# Shaping a minibinder for a molybdopterin-dependent oxidoreductase

The target is a molybdopterin-dependent oxidoreductase from the archaeal family Haloferacaceae, and the sequence used here may represent a single domain. The site spans helices, strands and loops, mixing charged side chains with small polar and hydrophobic ones.

Target sequence: MTTPVLVRGREKAELDQEEISELPHVTRDVAVTCASGPQHESTWVGVPLESIVEVAGSPSETTHLAVTSADDCHVYVAIGDAMSGLLAVERDGEALENPRLVVPGIGGMRTVKDVVEIEAVSLSPDTDPQQLERHPKIDESKR

Starting binder, 63 residues: SRRIAERLIERRYPQLGTYREYLRFYDIMRRQGVDVVNPPAGAPSAAELERLLDAAMAENFAN

Predicted structure:
């Protein structure tokens, strides 16, 4: 892990490897859809996104987490889906080079690799989050 | 352990659209004797928890 994860809400924190190691960790079996095939279930270890929401000091009206990758991918995860997810640092017993967003039951395009920022946001009910999302040129191994 | 929170994760309650609604849900469950964050020894069975969660959602977060 070479870049800290910036976490923002009412609070602002930079989570480096040491700070991540001090947060709670959970182990979850989660299937992730690969770009080239069917879903592949893995065992993930990481920080529950609920803990990230707390670190951010998320305002009570927060509706989504805005997640940004090192390659400038931007996605929005509804708070309800986020409360079931994790910022993974390990997959199938192997440490990840950089943290990965893993949320059960959402599409593989939202399993963001190389997470660099997580922000608590409040989107208007009239806002379609997909209209705000950004997916730069991505090789076919993006999963 | 966070066993009840884990079951909430699995069920996905779209009625909880804001963080405030999640915090209220936890408070409601606690008042019903179910601590979602720190469940006591002898927690209800998985089937009973599902019924309690569904009832709490229907009663307190109806559309």
């Amino acid at each position: 892990m070479t870049t800290p994860v910036l976490v923002r809400g009412r609070e602002k924190a930079e989570l480096d490897q040491e700070e991540i190691s001090e947060l709670p960790h959970v182990t979850r079996d989660v299937a992730v859809t690969c770009a080239s095939g069917p879903q592949h279930e893995s065992t993930w270890v990481g920080v529950p996104l609920e803990s990230i929401v707390e670190v951010a000091g998320s305002p009570s009206e927060t509706t989504h987490l805005a997640v940004t990758s090192a390659d400038d991918c931007h996605v929005y995860v509804a708070i309800g889906d986020a409360m079931s997810g994790l910022l993974a640092v390990e997959r199938d017993g192997e440490a990840l080079e950089n943290p990965r967003l893993v949320v059960p039951g959402i599409g593989g395009m939202r399993t963001v690799k190389d997470v660099v920022e997580i922000e608590a946001v409040s989107l208007s009910p009239d806002t379609d989050p997909q209209q705000l999302e950004r997916h730069p040129k991505i090789d076919e191994s993006k999963r | 352990s966070r066993r009840i929170a884990e079951r909430l994760i699995e069920r996905r309650y779209p009625q909880l659209g804001t963080y405030r609604e999640y915090l209220r849900f936890y408070d409601i469950m606690r008042r019903q004797g179910v601590d979602v964050v720190n469940p006591p020894a002898g927690a209800p069975s998985a089937a009973e928890l599902e019924r309690l969660l569904d009832a709490a959602m229907a009663e307190n977060f109806a559309n």

All structures and outcomes here come from computer predictions, not from measurements. Each mutant is made from the working design, the best binder so far, and takes its place only by coming out ahead of it.

## 1. Tyr13His/Tyr26Arg

Two binder tyrosines are replaced, Tyr13 in the first helix and Tyr26 in the second. Their contacts are unknown because the starting binder cannot be placed reliably on the target.

The mutant comes out far ahead in the prediction and becomes the working design. His13 lies against the target's Gly80, Met83 and Ser84, hydrogen bonding to the serine, while Arg26 forms a salt bridge with target Glu50. Either could help anchor the binder, but their contributions cannot be separated here.

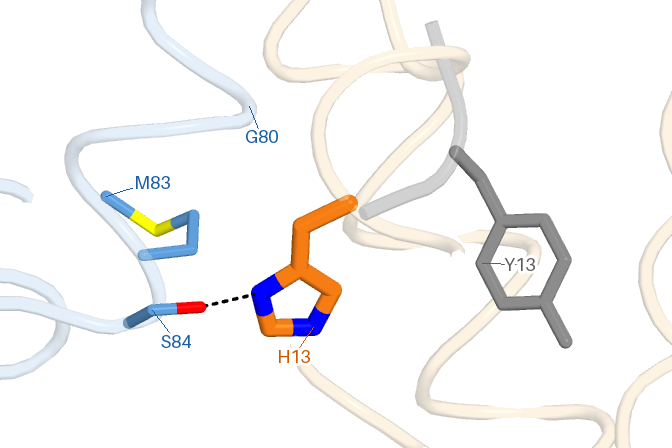
Tyr13His is shown with the old side chain in gray, the new one in orange and the target's Gly80, Met83 and Ser84 in blue. Here and below, any dashes link polar atoms that lie close in one sampled model; the description keeps to bonds found in a majority of the models.

## 2. Val37Lys

Val37, in a binder loop, rests on the target's Pro48 and Glu50 and makes a backbone hydrogen bond to its Arg28.

With lysine here, the design falls far behind in the prediction and has no dependable placement. A compact hydrophobic side chain probably fits against the proline better than a long charged one, even with a glutamate nearby.

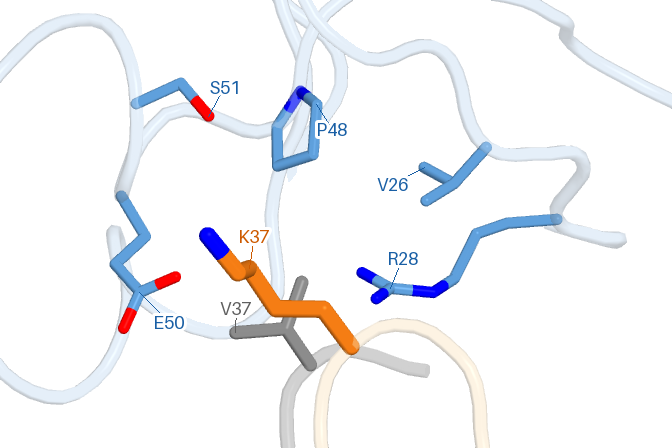
Val37Lys is overlaid on the earlier design's pose, near target Arg28, Pro48 and Glu50.

## 3. Tyr19His/Arg20Gln

In the binder's second helix, Tyr19 contacts the target's Val53, Ser58 and Ser60, and its backbone hydrogen bonds to that of target Ser60 and Thr62. Binder Arg20 adds further hydrogen bonds to Ser60.

The prediction puts this pair far behind, with no trustworthy binding arrangement. The original side chains may support the close pairing of the two backbones, though neither replacement can be blamed alone.

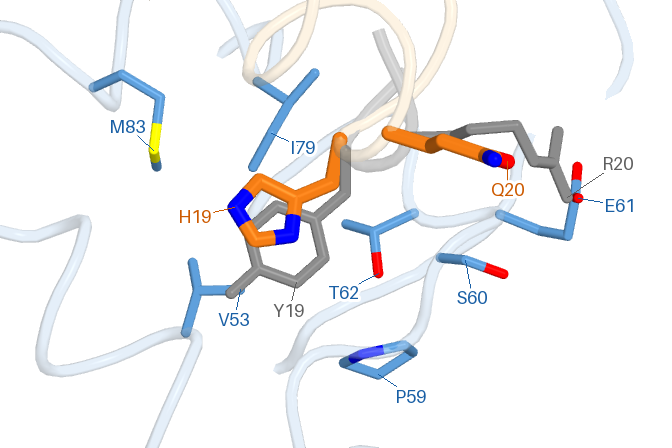
Tyr19His/Arg20Gln appears with target residues including Val53, Ser60 and Thr62.

## 4. Glu10Asp

Glu10, in the binder's first helix, leans on target Pro104. Aspartate keeps the charge but is one carbon shorter.

This mutant comes out far behind in the prediction. Asp10 makes no lasting contact, and salt bridges vanish from binder Arg3 to target Asp29 and Glu41, and from binder Glu6 to target Arg28. Reach therefore seems important at position 10.

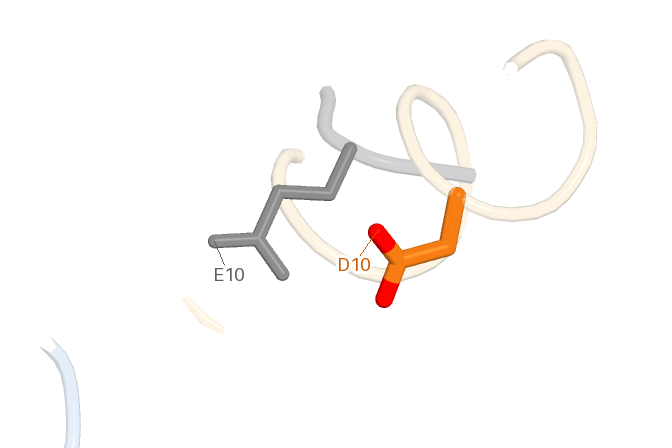
Glu10Asp is shown with the old binder overlaid on the new pose and no target residue near enough to draw.

## 5. Glu6Asp

The same shortening is applied one helical turn earlier, where binder Glu6 forms a salt bridge with target Arg28.

In the prediction the mutant comes out ahead, so Asp6 joins the working design. It only grazes Arg28, and binder Arg2 now sits near that same positive residue. These contacts do not explain the gain.

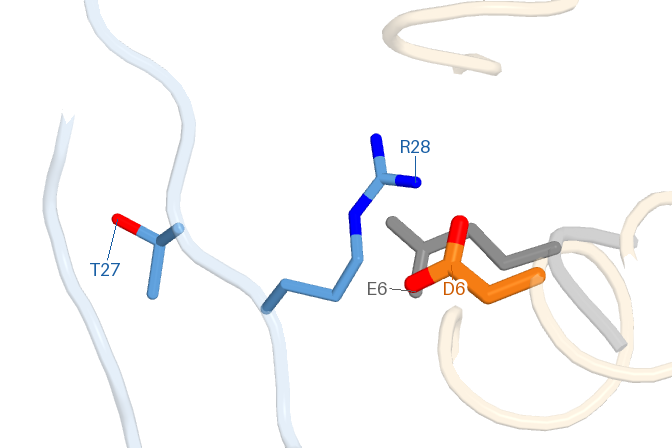
Glu6Asp is drawn beside target Thr27 and Arg28.

## 6. Asn38Arg

Asn38, a small neutral residue in a binder loop, sits against target Val26.

Arginine leaves the design far behind in the prediction. It still touches Val26, but binder His13 loses its hydrogen bond to target Ser84, and binder Arg3 leaves target Asp29. The larger, charged side chain may disturb how the rest of the binder sits.

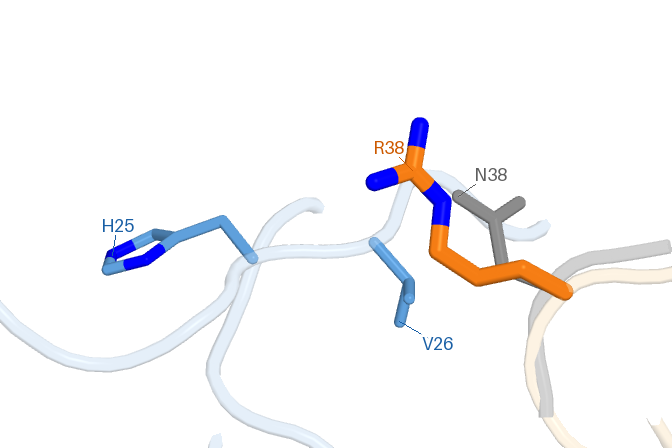
Asn38Arg appears next to target His25 and Val26.

## 7. Tyr22Arg

Tyr22, in the binder's second helix, lies against the target's Glu50 and Met83 and hydrogen bonds to the glutamate.

The mutant lands far behind in the prediction and can no longer be positioned with confidence. Arginine could in principle pair with Glu50, but it probably cannot stand in for an aromatic ring beside the methionine.

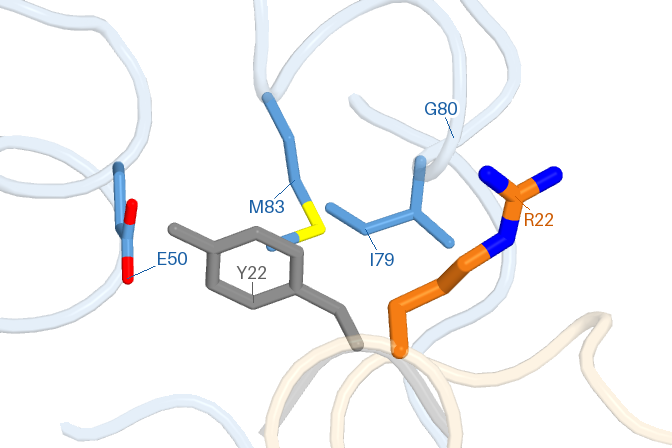
Tyr22Arg is shown among target Glu50, Ile79, Gly80 and Met83.

## 8. Gly17Ile

Gly17, in the loop between the binder's first two helices, has only faint contact with target Thr62, Thr63 and Ile79.

Isoleucine comes out far behind in the prediction. It meets target Gly80, but the binder shifts and its Arg3 loses target Asp29 and Glu41. The loop may need glycine's small size or its unusual backbone freedom.

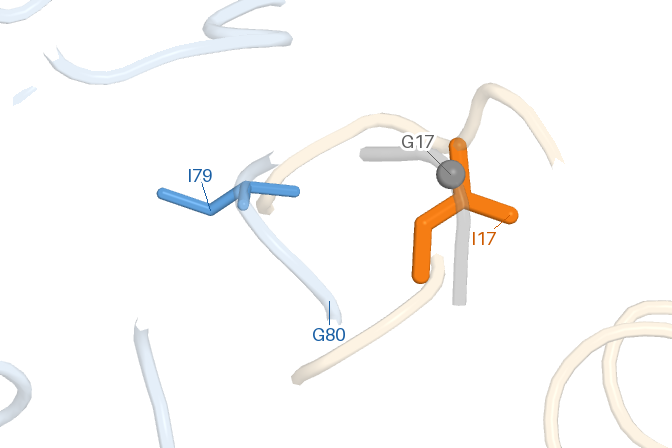
Gly17Ile is drawn with target Ile79 and Gly80.

## 9. Arg20His

Binder Arg20 holds target Ser60 through close packing, a hydrogen bond between backbones and another involving a side chain.

The prediction places the histidine mutant far behind. Packing and the backbone bond survive, but the other hydrogen bond goes, as do binder Arg3's contacts with target Asp29 and Glu41. Histidine probably lacks the reach or geometry to engage the serine fully.

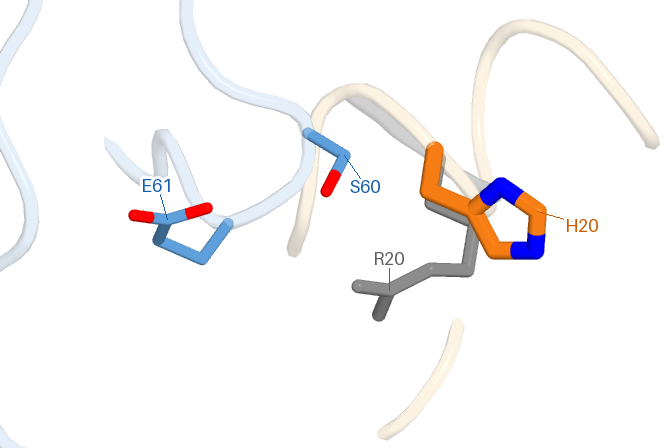
Arg20His appears beside target Ser60 and Glu61.

## 10. Tyr22Phe

This replacement removes only the hydroxyl of binder Tyr22, the residue that hydrogen bonds to target Glu50 and touches target Met83.

The design comes out far behind in the prediction. Phe22 keeps Met83 but loses Glu50, and binder His13 slips off Met83. The hydroxyl's hydrogen bond thus appears to be an important part of what tyrosine provides.

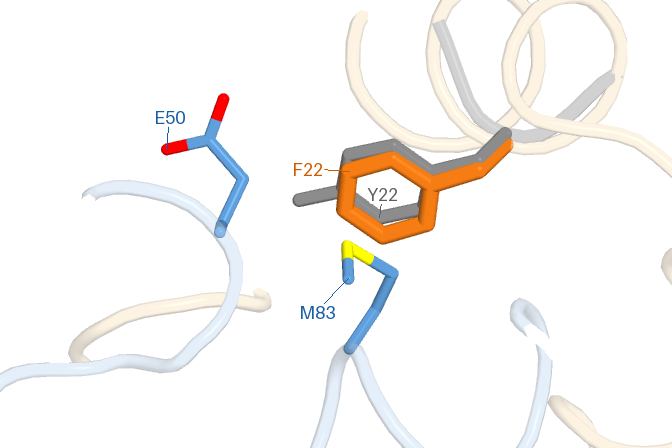
Tyr22Phe is shown with target Glu50 and Met83.

## 11. Arg26Asp

Binder Arg26 forms a salt bridge with target Glu50, and aspartate reverses its charge.

The reversal puts the mutant far behind in the prediction. Asp26 sits close to the negative Glu50, and binder Asn38 loses target Val26. Trading attraction for repulsion is the likely cause.

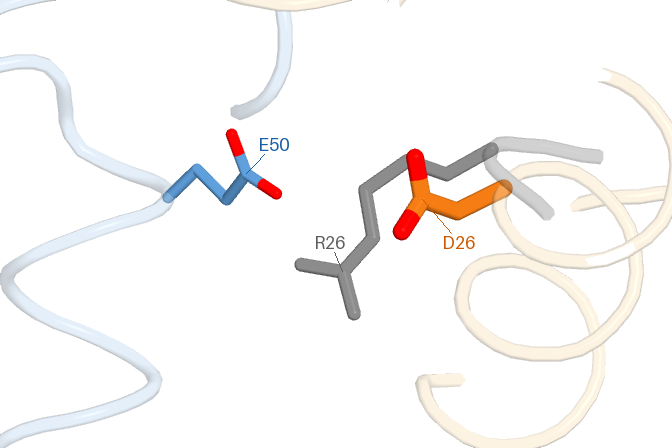
Arg26Asp is drawn next to target Glu50.

## 12. Arg3His/Arg26Asp

Arg3, in the binder's first helix, touches target Asp29 and forms a salt bridge with target Glu41. Here it is replaced along with binder Arg26, the partner of target Glu50.

The double mutant comes out behind in the prediction. His3 just brushes Asp29, and Asp26 has no consistent partner, so the loss of both salt bridges is a plausible reason. The setback is smaller than with Arg26Asp alone, perhaps because the aspartate no longer stays near Glu50.

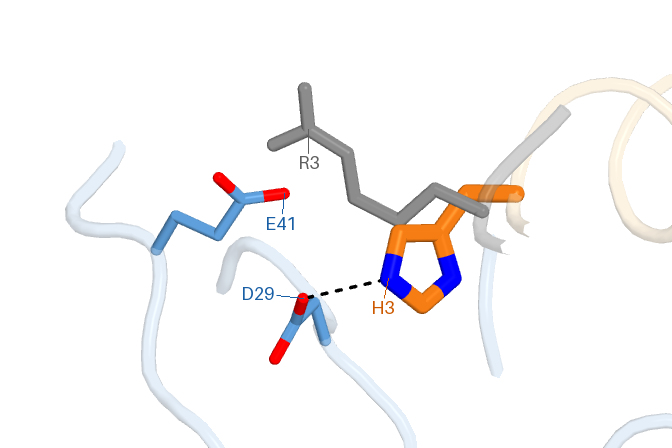
Arg3His appears with target Asp29 and Glu41.

## 13. Tyr22Val

Valine puts a short, branched side chain where binder Tyr22 spans target Glu50 and Met83.

In the prediction, this mutant finishes far behind. Val22 touches target Ile79 and Met83 but not Glu50, and the binder moves, gaining a salt bridge from its Arg12 to target Asp81 while losing other first-helix contacts. Together with the arginine and phenylalanine mutants, this suggests that position 22 needs both ring and hydroxyl.

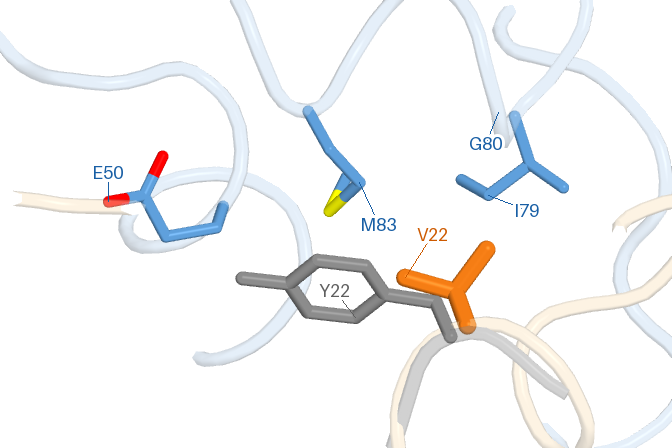
Tyr22Val is shown among target Glu50, Ile79, Gly80 and Met83.

## 14. Thr18Ile

Thr18, in the loop just before the binder's second helix, skims the target's Ser60 to Thr63 stretch and its Ile79.

The replacement sends the design far behind in the prediction. The binder is repositioned, with Ile18 against target Glu50, and binder Arg3 and His13 lose target Glu41 and Gly80, respectively. Threonine often caps the start of a helix, so its role here may be structural.

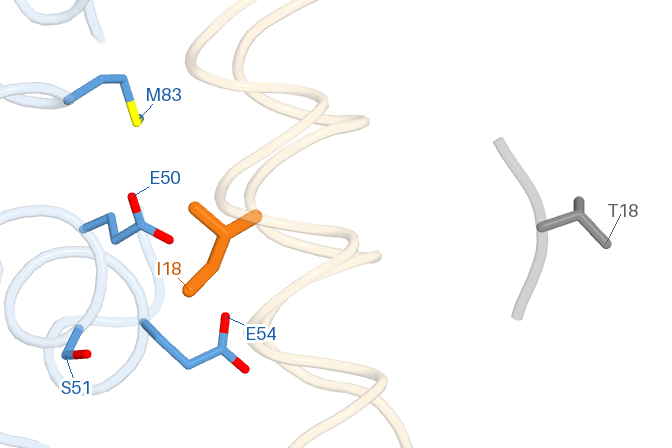
Thr18Ile is shown with the old binder overlaid on the new pose, near target Glu50, Ser51, Glu54 and Met83.

## 15. His13Trp

Binder His13 contacts target Gly80, Met83 and Ser84, hydrogen bonding to the serine's side chain and backbone.

Tryptophan comes out about level in the prediction, so the working design keeps histidine. Trp13 covers target Gly80, Asp81 and Met83 and still hydrogen bonds to Ser84, while contacts elsewhere are both gained and lost. Either nitrogen-containing ring seems able to serve here.

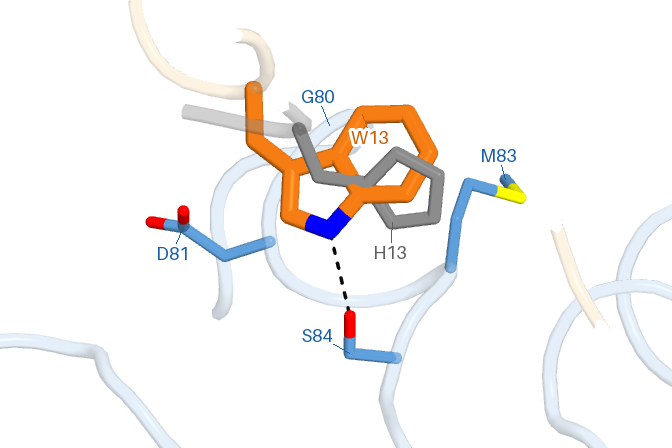
His13Trp is drawn with target Gly80, Asp81, Met83 and Ser84.

## 16. Arg20Asn

A short, neutral amide replaces binder Arg20, which lies against target Ser60 and hydrogen bonds to it.

The mutant ends up far behind in the prediction. Like histidine, asparagine preserves the packing and backbone bond but loses the additional hydrogen bond to Ser60. Arginine's length probably matters, and its charge may also suit this acidic target.

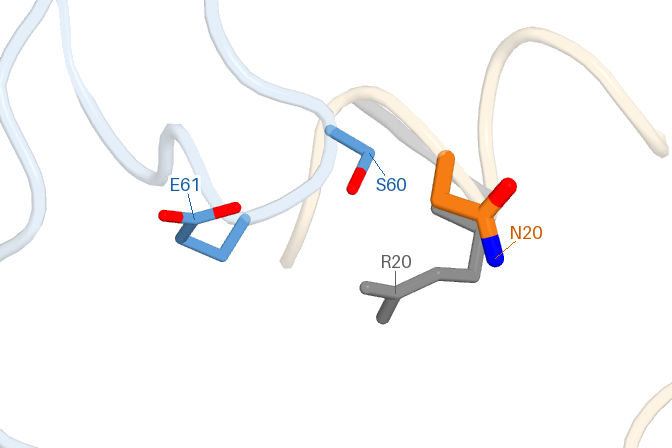
Arg20Asn appears beside target Ser60 and Glu61.

## 17. Pro14Arg

Pro14, near the end of the binder's first helix, makes only glancing contact with target Asp81.

Arginine comes out ahead in the prediction and is carried into the working design. It forms a salt bridge with Asp81, although binder His13 packs less closely on target Ser84. Giving the nearby acid a positive partner probably accounts for the gain.

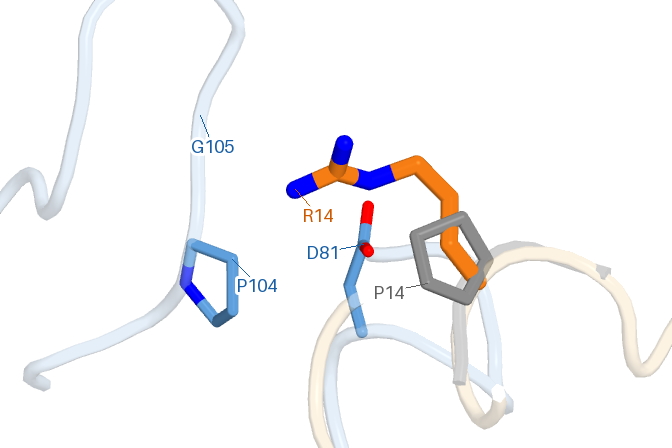
Pro14Arg is shown with target Asp81, Pro104 and Gly105.

## 18. Leu16Ser

Leu16, in the loop after the binder's first helix, lightly touches target Ile79 and Gly80.

With serine, the design drops far behind in the prediction. The light contacts remain, binder Arg3 switches its salt bridge from target Glu41 to Asp29, and binder His13 gains contacts. The interface offers no clear explanation, though leucine may support the binder's own fold.

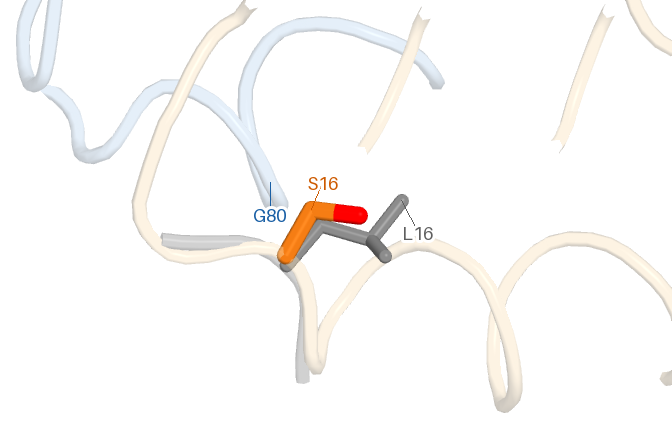
Leu16Ser is drawn beside target Gly80.

## What this target wants from a binder

The best design of the series is mutant 17, which carries Glu6Asp/Tyr13His/Pro14Arg/Tyr26Arg. It comes out far ahead of the start in the prediction, with a confidently modelled interface.

Final sequence: SRRIADRLIERRHRQLGTYREYLRFRDIMRRQGVDVVNPPAGAPSAAELERLLDAAMAENFAN

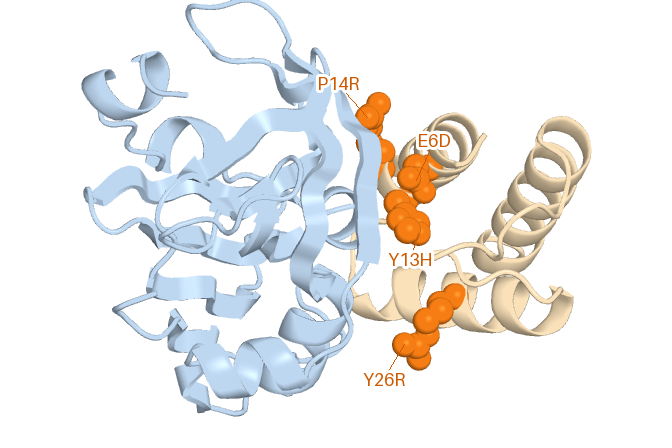
The final complex shows the target in pale blue and the binder in pale orange, with side chains that differ from the start as orange spheres.

The predictions favor positive binder side chains opposite the target's acids: Arg3 at Glu41, Arg14 at Asp81 and Arg26 at Glu50. They also favor rings that can both pack and hydrogen bond, with Tyr22 against target Glu50 and Met83, and histidine or tryptophan at position 13 against target Gly80, Met83 and Ser84.

Binder Tyr19 and Arg20 hold the target loop around Ser60, while the compact Val37 and Asn38 suit target Pro48 and Val26. Among the binder's acids, the longer glutamate is preferred at position 10, where it reaches target Pro104, and the shorter aspartate at position 6, which rests on target Arg28 in the final model.

The predictions argue against a negative charge at binder position 26, shorter polar residues at 20, long positive ones at 37 or 38, and loss of the ring or hydroxyl at 22. They also favor leaving the binder's Leu16, Gly17 and Thr18 alone: although this loop hardly meets the target, each replacement tried there carries a large predicted cost.